The target, a lactadherin-like protein from Lytechinus variegatus: MGVKDGRIPNSRLTSSSVWPSNSVSMGRLDFELVAGAWLAAEDDSDPWVKIDLGKPSYVTGVIVQGRNRPISPYYRQWVTSVYISHSLDDIDWVFALEQECGTKKVYAANFDFNSHVTLLFPGPINARYVRIHPITHHEHPSMRFEVLGGHNITTR

The starting design, a 68-residue minibinder: HLRGFSIRELKDIIKYLREDIKKVERKLKEAKKNGSSSDNIEILEEALKNAKEEKRMTKKRLEYLESQ

Computed backbone of the complex, before any changes:
């Protein structure tokens, strides 16, 4: 839904923190220029990225990806599990929940630096804002991401 | 974070950053020539800014270690 292809501008991507050379826009899916991902600051105990879709939209999930430096063997990092939350107003936030116990759902995320991992909600949700919250990581909480939207066409 | 890299590793990282900066500069020039949207140009400009900051920080750490 516009993170990878730039339809969502830099101003609509924010985060809890950034490593100085790895701003949140470096975390666009399949972005391979330089930094290779968004990086949370080392002292951030509750890291997240936030995507503002600009308007309420049907959202089906996200894609997550690790950090890739195309020609460099250094800084291969990835997030291994996440929570996902969403909001209509940037004030009231709803976490995706485990269906049986109602606790925050722990999504298994990346297992390498470059593969896409698709994380789906049980059904489409109505949201303007989506947050992805790294829980565990390999080396550093570093991530590339995209938001998946279903067709919300109420056509006949 | 730069802690833990040797002088040799920092030199390698700087070498890769120089190549990446050249790549982004070429893409930015092409995007401006082709009339890409202002949003897409801002993405490339941010990438260049981040790359130059990483290079600056890496060089500063290298200079510190070489002065020890």

The binder lays two helices across a site made of target loops and helical segments. Its first helix meets target L33, V34 and the stretch from I71 to Y75, while its second runs past target S21, S23, M26, R28 and F31. All structures and binding effects here are computed, not measured, and may be mistaken.

## Variant 1

Binder E9 rests against target Y74, and binder K23 against target L33. With E to K at position 9 and K to Y at position 23, does predicted binding match, exceed or fall short of the start?

Prediction: It falls short. No reliable bound arrangement emerges, and neither substitution can be blamed individually.

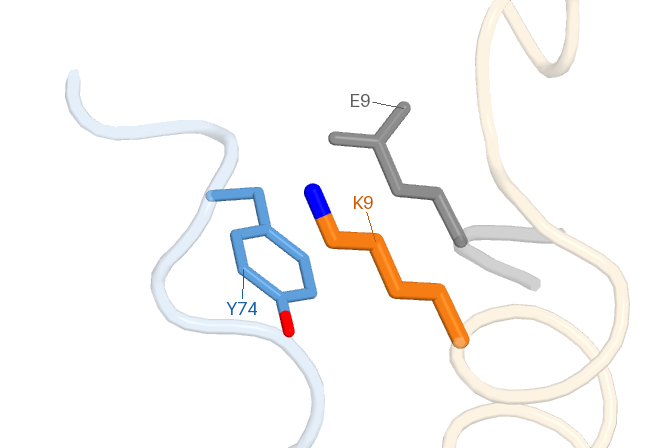
E to K at position 9 beside target Y74, with the old side chain gray, the new one orange and the target blue. Only one of the repeated predictions is pictured each time, with dashes for its possible hydrogen bonds; a bond that most other predictions lack is treated as absent in the text.

## Variant 2

Binder I43, in the second helix, lies against target R28 and F31. Would I to A at position 43 help or hurt the interaction?

Prediction: It hurts badly, and the binder can no longer be placed with confidence. Alanine is probably too small to cover this patch.

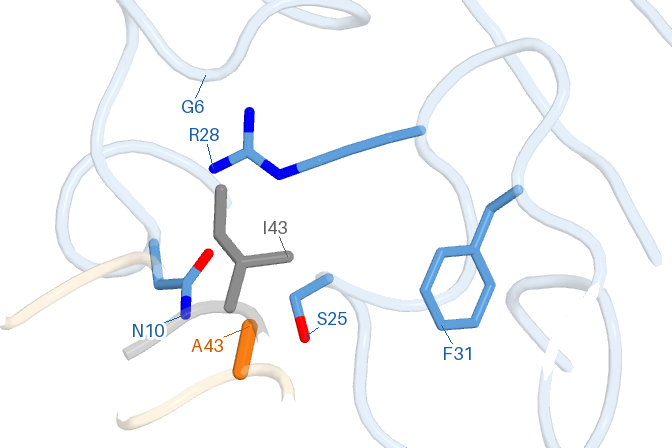
I to A at position 43, near target R28 and F31.

## Variant 3

Binder D39 grazes target G6 and P9, a turn from where binder I43 meets target R28 and F31. Do D to S at position 39 and I to L at position 43 weaken or strengthen the modelled association?

Prediction: They weaken it, leaving the bound arrangement uncertain. Leucine's different branching may fit less well, but the serine could also be responsible.

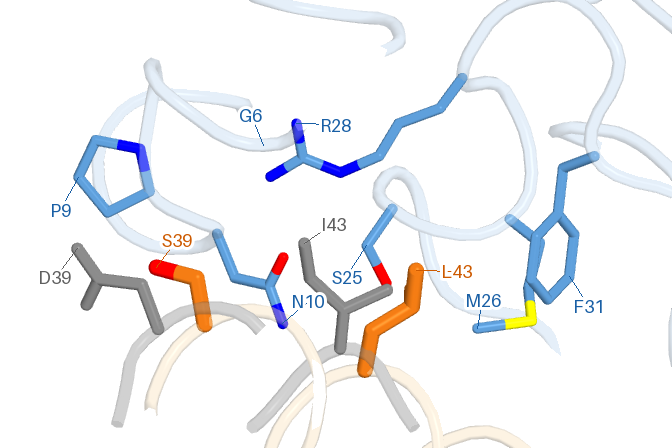
D to S at position 39 and I to L at position 43, near target G6, P9, R28 and F31.

## Variant 4

Binder Y16, in the first helix, lies along target I71, S72, P73 and Y74. Is Y to R at position 16 tolerated without loss of predicted affinity?

Prediction: Yes, and computed affinity improves, making this the running best. Arginine keeps the contact with target I71 and hydrogen-bonds to the backbone of target S72. Elsewhere, binder E54 gains a salt bridge to target R67 and contact with target Y75, which binder I13 loses. The new polar contacts may account for the gain.

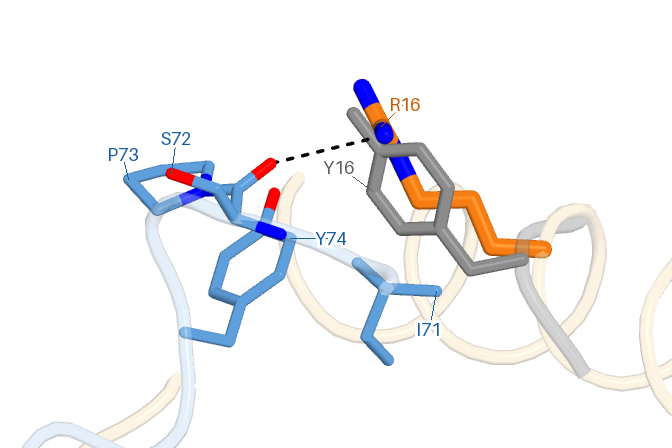
Y to R at position 16, beside target I71, S72, P73 and Y74.

## Variant 5

Binder H1, in the opening loop, touches target W19, L39 and Y75 and hydrogen-bonds to target Q77 and, through its backbone, target E42. With H to Y at position 1, does expected binding match, exceed or fall short of the running best?

Prediction: It falls short. Tyrosine keeps the contacts with target W19, L39 and E42 but loses Y75 and Q77, and binder R16 loses its bond to target S72. The larger ring may be unable to reproduce histidine's hydrogen-bonding geometry.

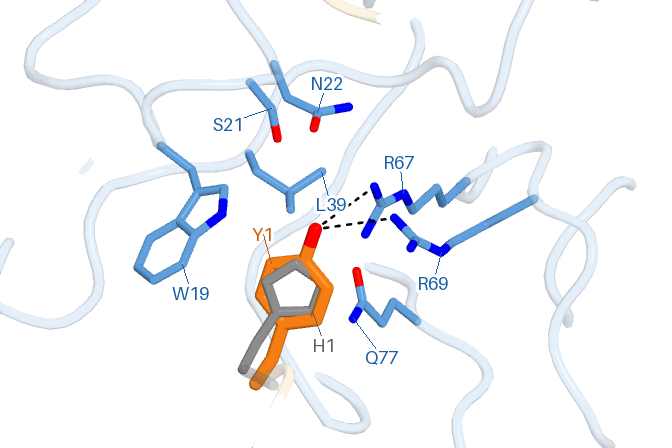
H to Y at position 1, near target W19, L39 and Q77.

## Variant 6

In the running best, binder I43 leans on target R28. Would I to F at position 43 help or hurt the interaction?

Prediction: It hurts in this sequence. The modelled complex is too uncertain for its contacts to explain why.

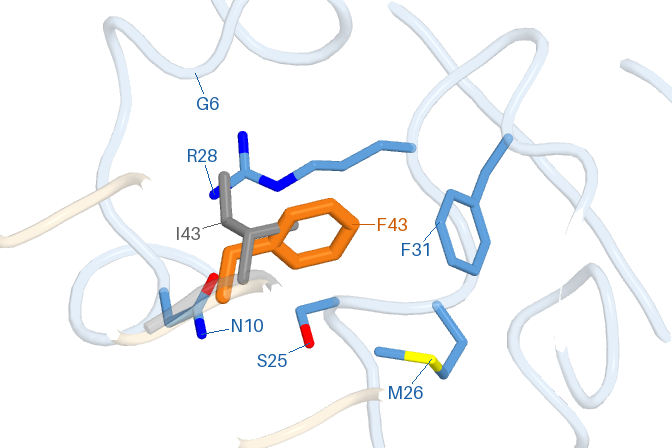
I to F at position 43, near target M26, R28 and F31.

## Variant 7

Binder I43 touches target R28, while binder E54 touches target S21, hydrogen-bonds to target Y75 and pairs with target R67. Do I to F at position 43 and E to N at position 54 weaken or strengthen the modelled association?

Prediction: They weaken it greatly, and no dependable complex results. The drop exceeds that with phenylalanine alone, suggesting that asparagine adds harm, perhaps by giving up the salt bridge while offering little nonpolar surface.

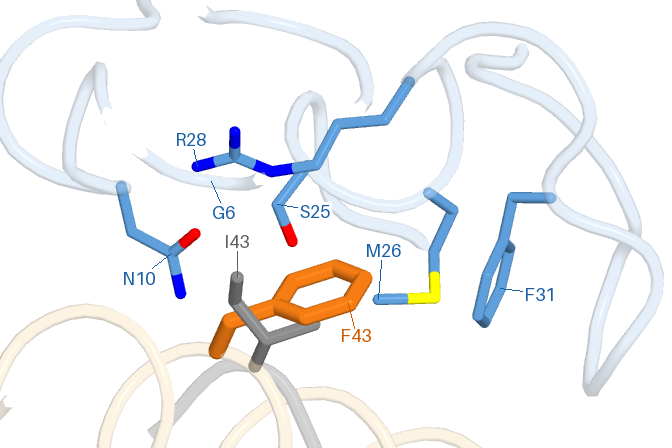
I to F at position 43, with target S25, M26, R28 and F31.

## Variant 8

Binder E54, in the second helix, still contacts target S21, R67 and Y75. Is E to L at position 54 tolerated without loss of predicted affinity?

Prediction: Yes, expected affinity even rises, and leucine is carried forward. It touches only target S21, but binder D20 now hydrogen-bonds to the backbone of target V34, and binder E42 to target N10. Binder H1 and R16 lose hydrogen bonds. The salt bridge appears dispensable, possibly because leucine is easier to bury and lets the helices settle differently.

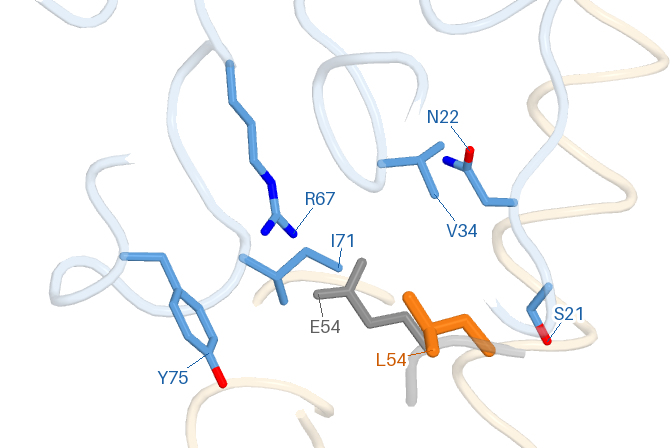
E to L at position 54, near target S21, R67 and Y75.

## Variant 9

Binder R16 now rests on target I71 and P73. With R to I at position 16, does computed binding match, exceed or fall short of the running best?

Prediction: It falls short. Isoleucine reaches only target I71, which binder L17 stops touching. Reduced packing may outweigh a new salt bridge between binder D20 and target R69.

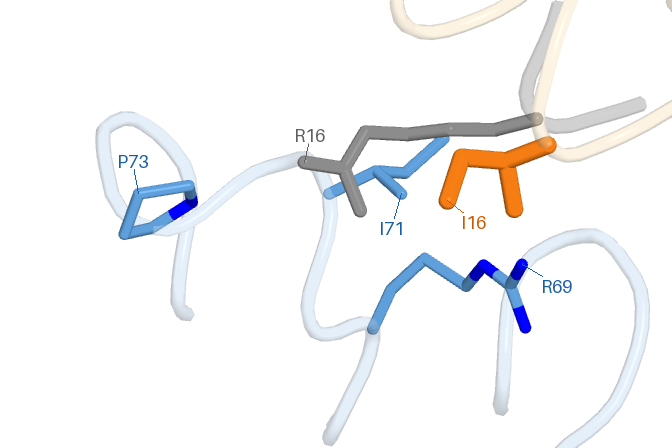
R to I at position 16, near target R69, I71 and P73.

## Variant 10

Binder L17 touches target I71, binder N40 skims target D5, and binder E53 meets target S21. Would L to V at position 17, N to T at position 40 and E to Q at position 53 help or hurt?

Prediction: They hurt. Valine and glutamine keep the old partners, while threonine has no consistent one. Despite gains elsewhere, binder E42 loses its hold on target N10, a possible cause that cannot be traced to one substitution.

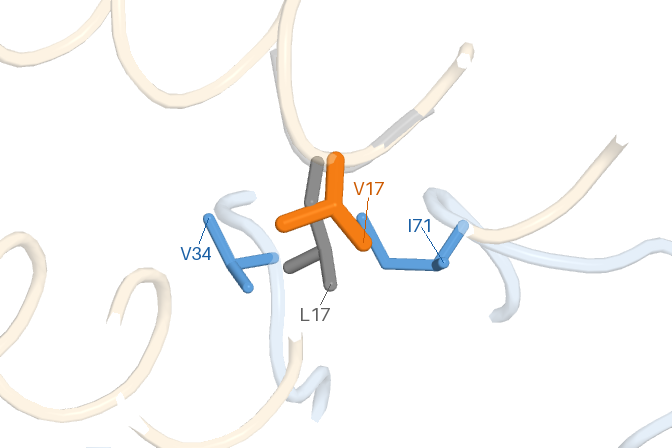
L to V at position 17, near target V34 and I71.

## Variant 11

Binder R16 touches target I71 and P73, binder D39 target G6, and binder E53 target S21. Do R to I at position 16, D to N at position 39 and E to G at position 53 weaken or strengthen the modelled association?

Prediction: They strengthen it, and all three enter the running best. Asparagine hydrogen-bonds to the backbone of target G6 and R7 and rests on target P9, while isoleucine and glycine hardly reach the target. Binder N50 gains contacts with target N22 and S23. Unlike aspartate, asparagine can donate hydrogen bonds to backbone carbonyls, a plausible benefit. Isoleucine alone is unfavorable, but the contributions of the other two are not separated.

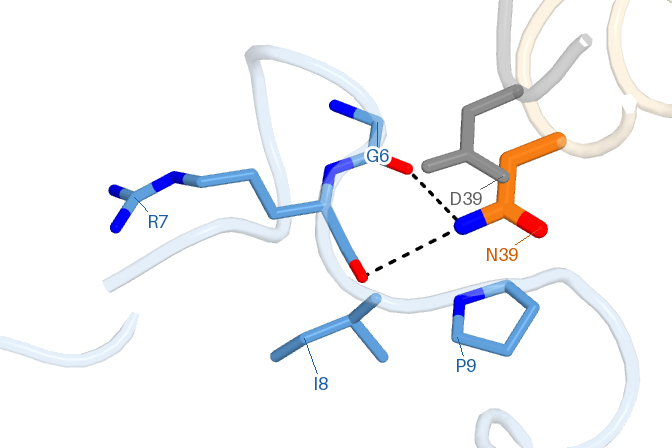
D to N at position 39, beside target G6, R7, I8 and P9.

## Variant 12

Binder I16 grazes target P70, binder N39 holds target G6, R7 and P9, and binder N40 skims target D5 and G6. Are I to V at position 16, N to M at position 39 and N to D at position 40 tolerated without loss of predicted affinity?

Prediction: No, computed affinity drops. Valine and aspartate make only glancing contact. Methionine touches target G6 and R7 without the hydrogen bonds, whose loss is the likeliest cost.

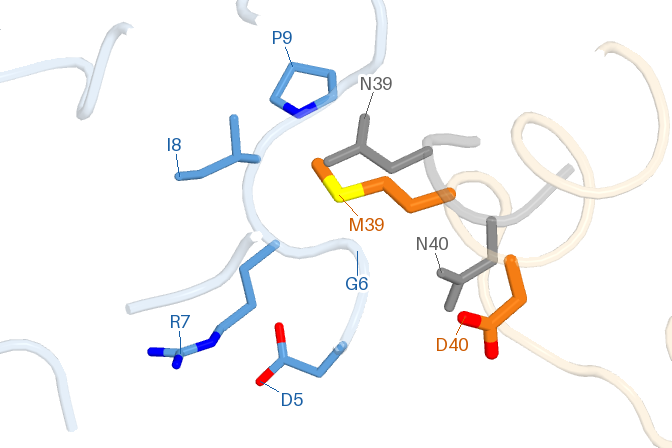
N to M at position 39 and N to D at position 40, near target D5, G6 and R7.

## Variant 13

Binder R3 has no lasting target contact, binder E9 touches target Y74, and binder N39 bonds to target G6 and R7. With R to Y at position 3, E to L at position 9 and N to I at position 39, does expected binding match, exceed or fall short of the running best?

Prediction: It falls short. Neither tyrosine nor leucine finds a stable partner. Isoleucine sits against target G6 and P9, but its side chain cannot hydrogen-bond. That, or the lost contact with target Y74, may explain the decline.

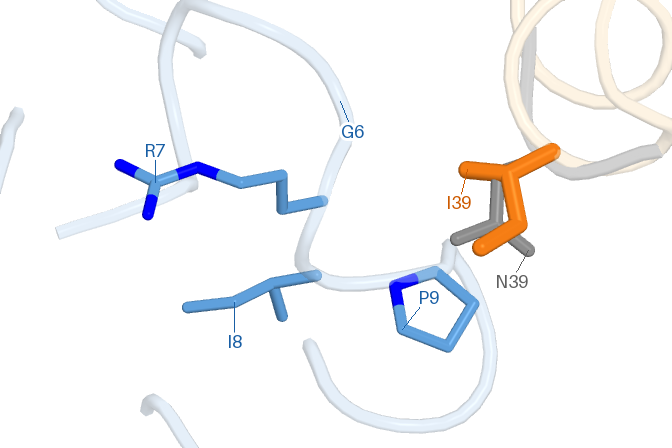
N to I at position 39, near target G6, R7 and P9.

## Variant 14

Binder R3 lacks a regular partner, binder N39 bonds to target G6 and R7, and binder G53 brushes target S21. Would R to Y at position 3, N to D at position 39 and G to A at position 53 help or hurt?

Prediction: They hurt. Tyrosine and aspartate make no lasting contact, and alanine only brushes target S21. Binder N50 also loses contacts with target S21, N22 and S23. Removing the hydrogen-bond donor at position 39 may matter, as may the added methyl group at 53.

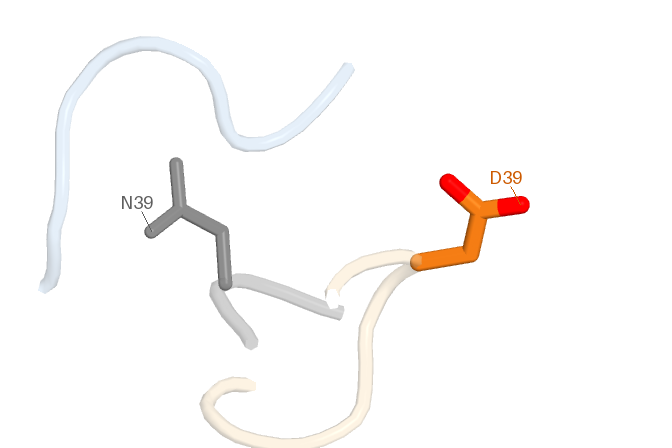
N to D at position 39, with the old binder overlaid on the new pose and no target residue near enough to draw.

## Variant 15

Binder F5 lies against target Y74 and Y75, binder A47 against target M26, and binder M57 against target W19 and P20. Do F to W at position 5, A to K at position 47 and M to E at position 57 weaken or strengthen the modelled association?

Prediction: They weaken it sharply, leaving no trustworthy complex. Putting charges at two nonpolar contacts and enlarging a third probably disrupts packing, though each substitution's share is unknown.

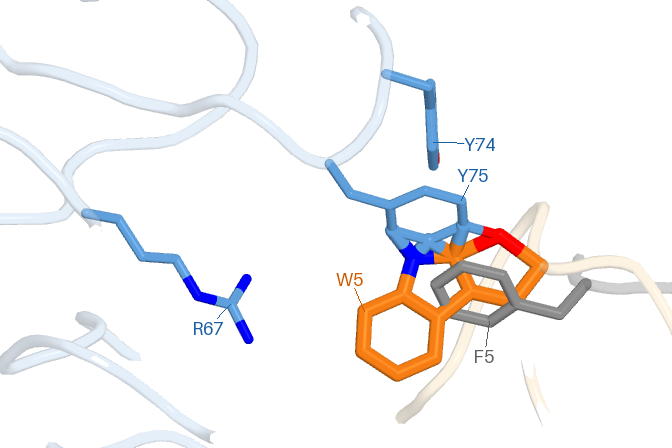
F to W at position 5, near target R67, Y74 and Y75.

## Variant 16

Binder V24 just reaches target L33, and binder I43 rests on target R28. Are V to I at position 24 and I to F at position 43 tolerated without loss of predicted affinity?

Prediction: Yes, modelled affinity improves, and both are kept. Phenylalanine spreads across target S25, M26, R28 and F31, while the new isoleucine only grazes target L33 and V34. The ring's broad contact probably helps. Since the same substitution hurts in variant 6, any benefit seems to depend on binder I24, the changes adopted in between, or both.

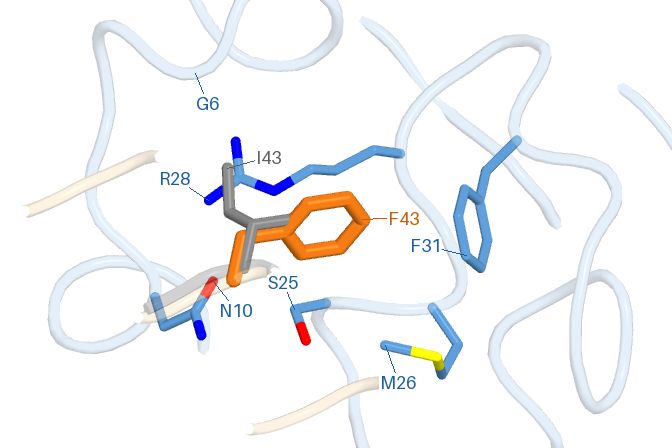
I to F at position 43, among target S25, M26, R28 and F31.

## What does this target want from a binder?

The best design overall, predicted to bind far better than the start: HLRGFSIRELKDIIKILREDIKKIERKLKEAKKNGSSSNNIEFLEEALKNAKGLKRMTKKRLEYLESQ

It carries Y to I at position 16, V to I at 24, D to N at 39, I to F at 43, E to G at 53 and E to L at 54.

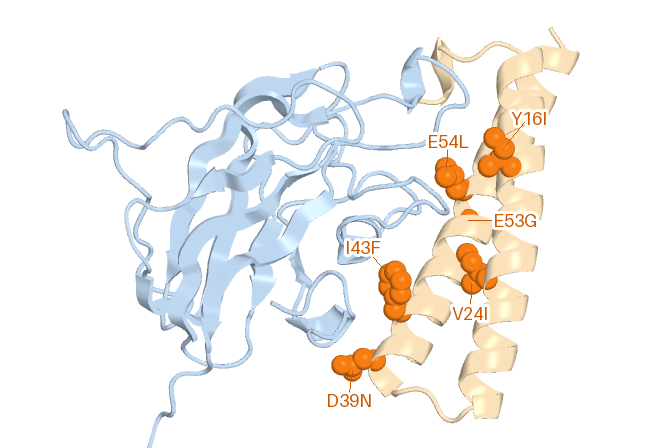
The whole final complex, with the target pale blue, the binder pale orange and side chains that differ from the start as orange spheres.

The predictions favor nonpolar packing spread across the site: binder F5 on target Y74 and Y75, binder I13 and I16 on target I71, and binder M57 on target W19 and P20. The small binder residues A47 and A51 fit against target M26 and V34. Position 43 calls for a substantial hydrophobic side chain, with phenylalanine favored only in a suitable background.

They also favor polar side chains that reach the target's backbone, as binder N39 does at target G6, binder N50 at target S23, and binder D20 at target V34. Of these, only position 39 is varied. Histidine is preferred to tyrosine at position 1, and leucine to glutamate at 54, even at the cost of a salt bridge.

The predictions argue against shrinking position 43 to alanine and, on the evidence of combined substitutions, against replacing binder N39 or adding bulk at position 5 together with charges at 47 and 57.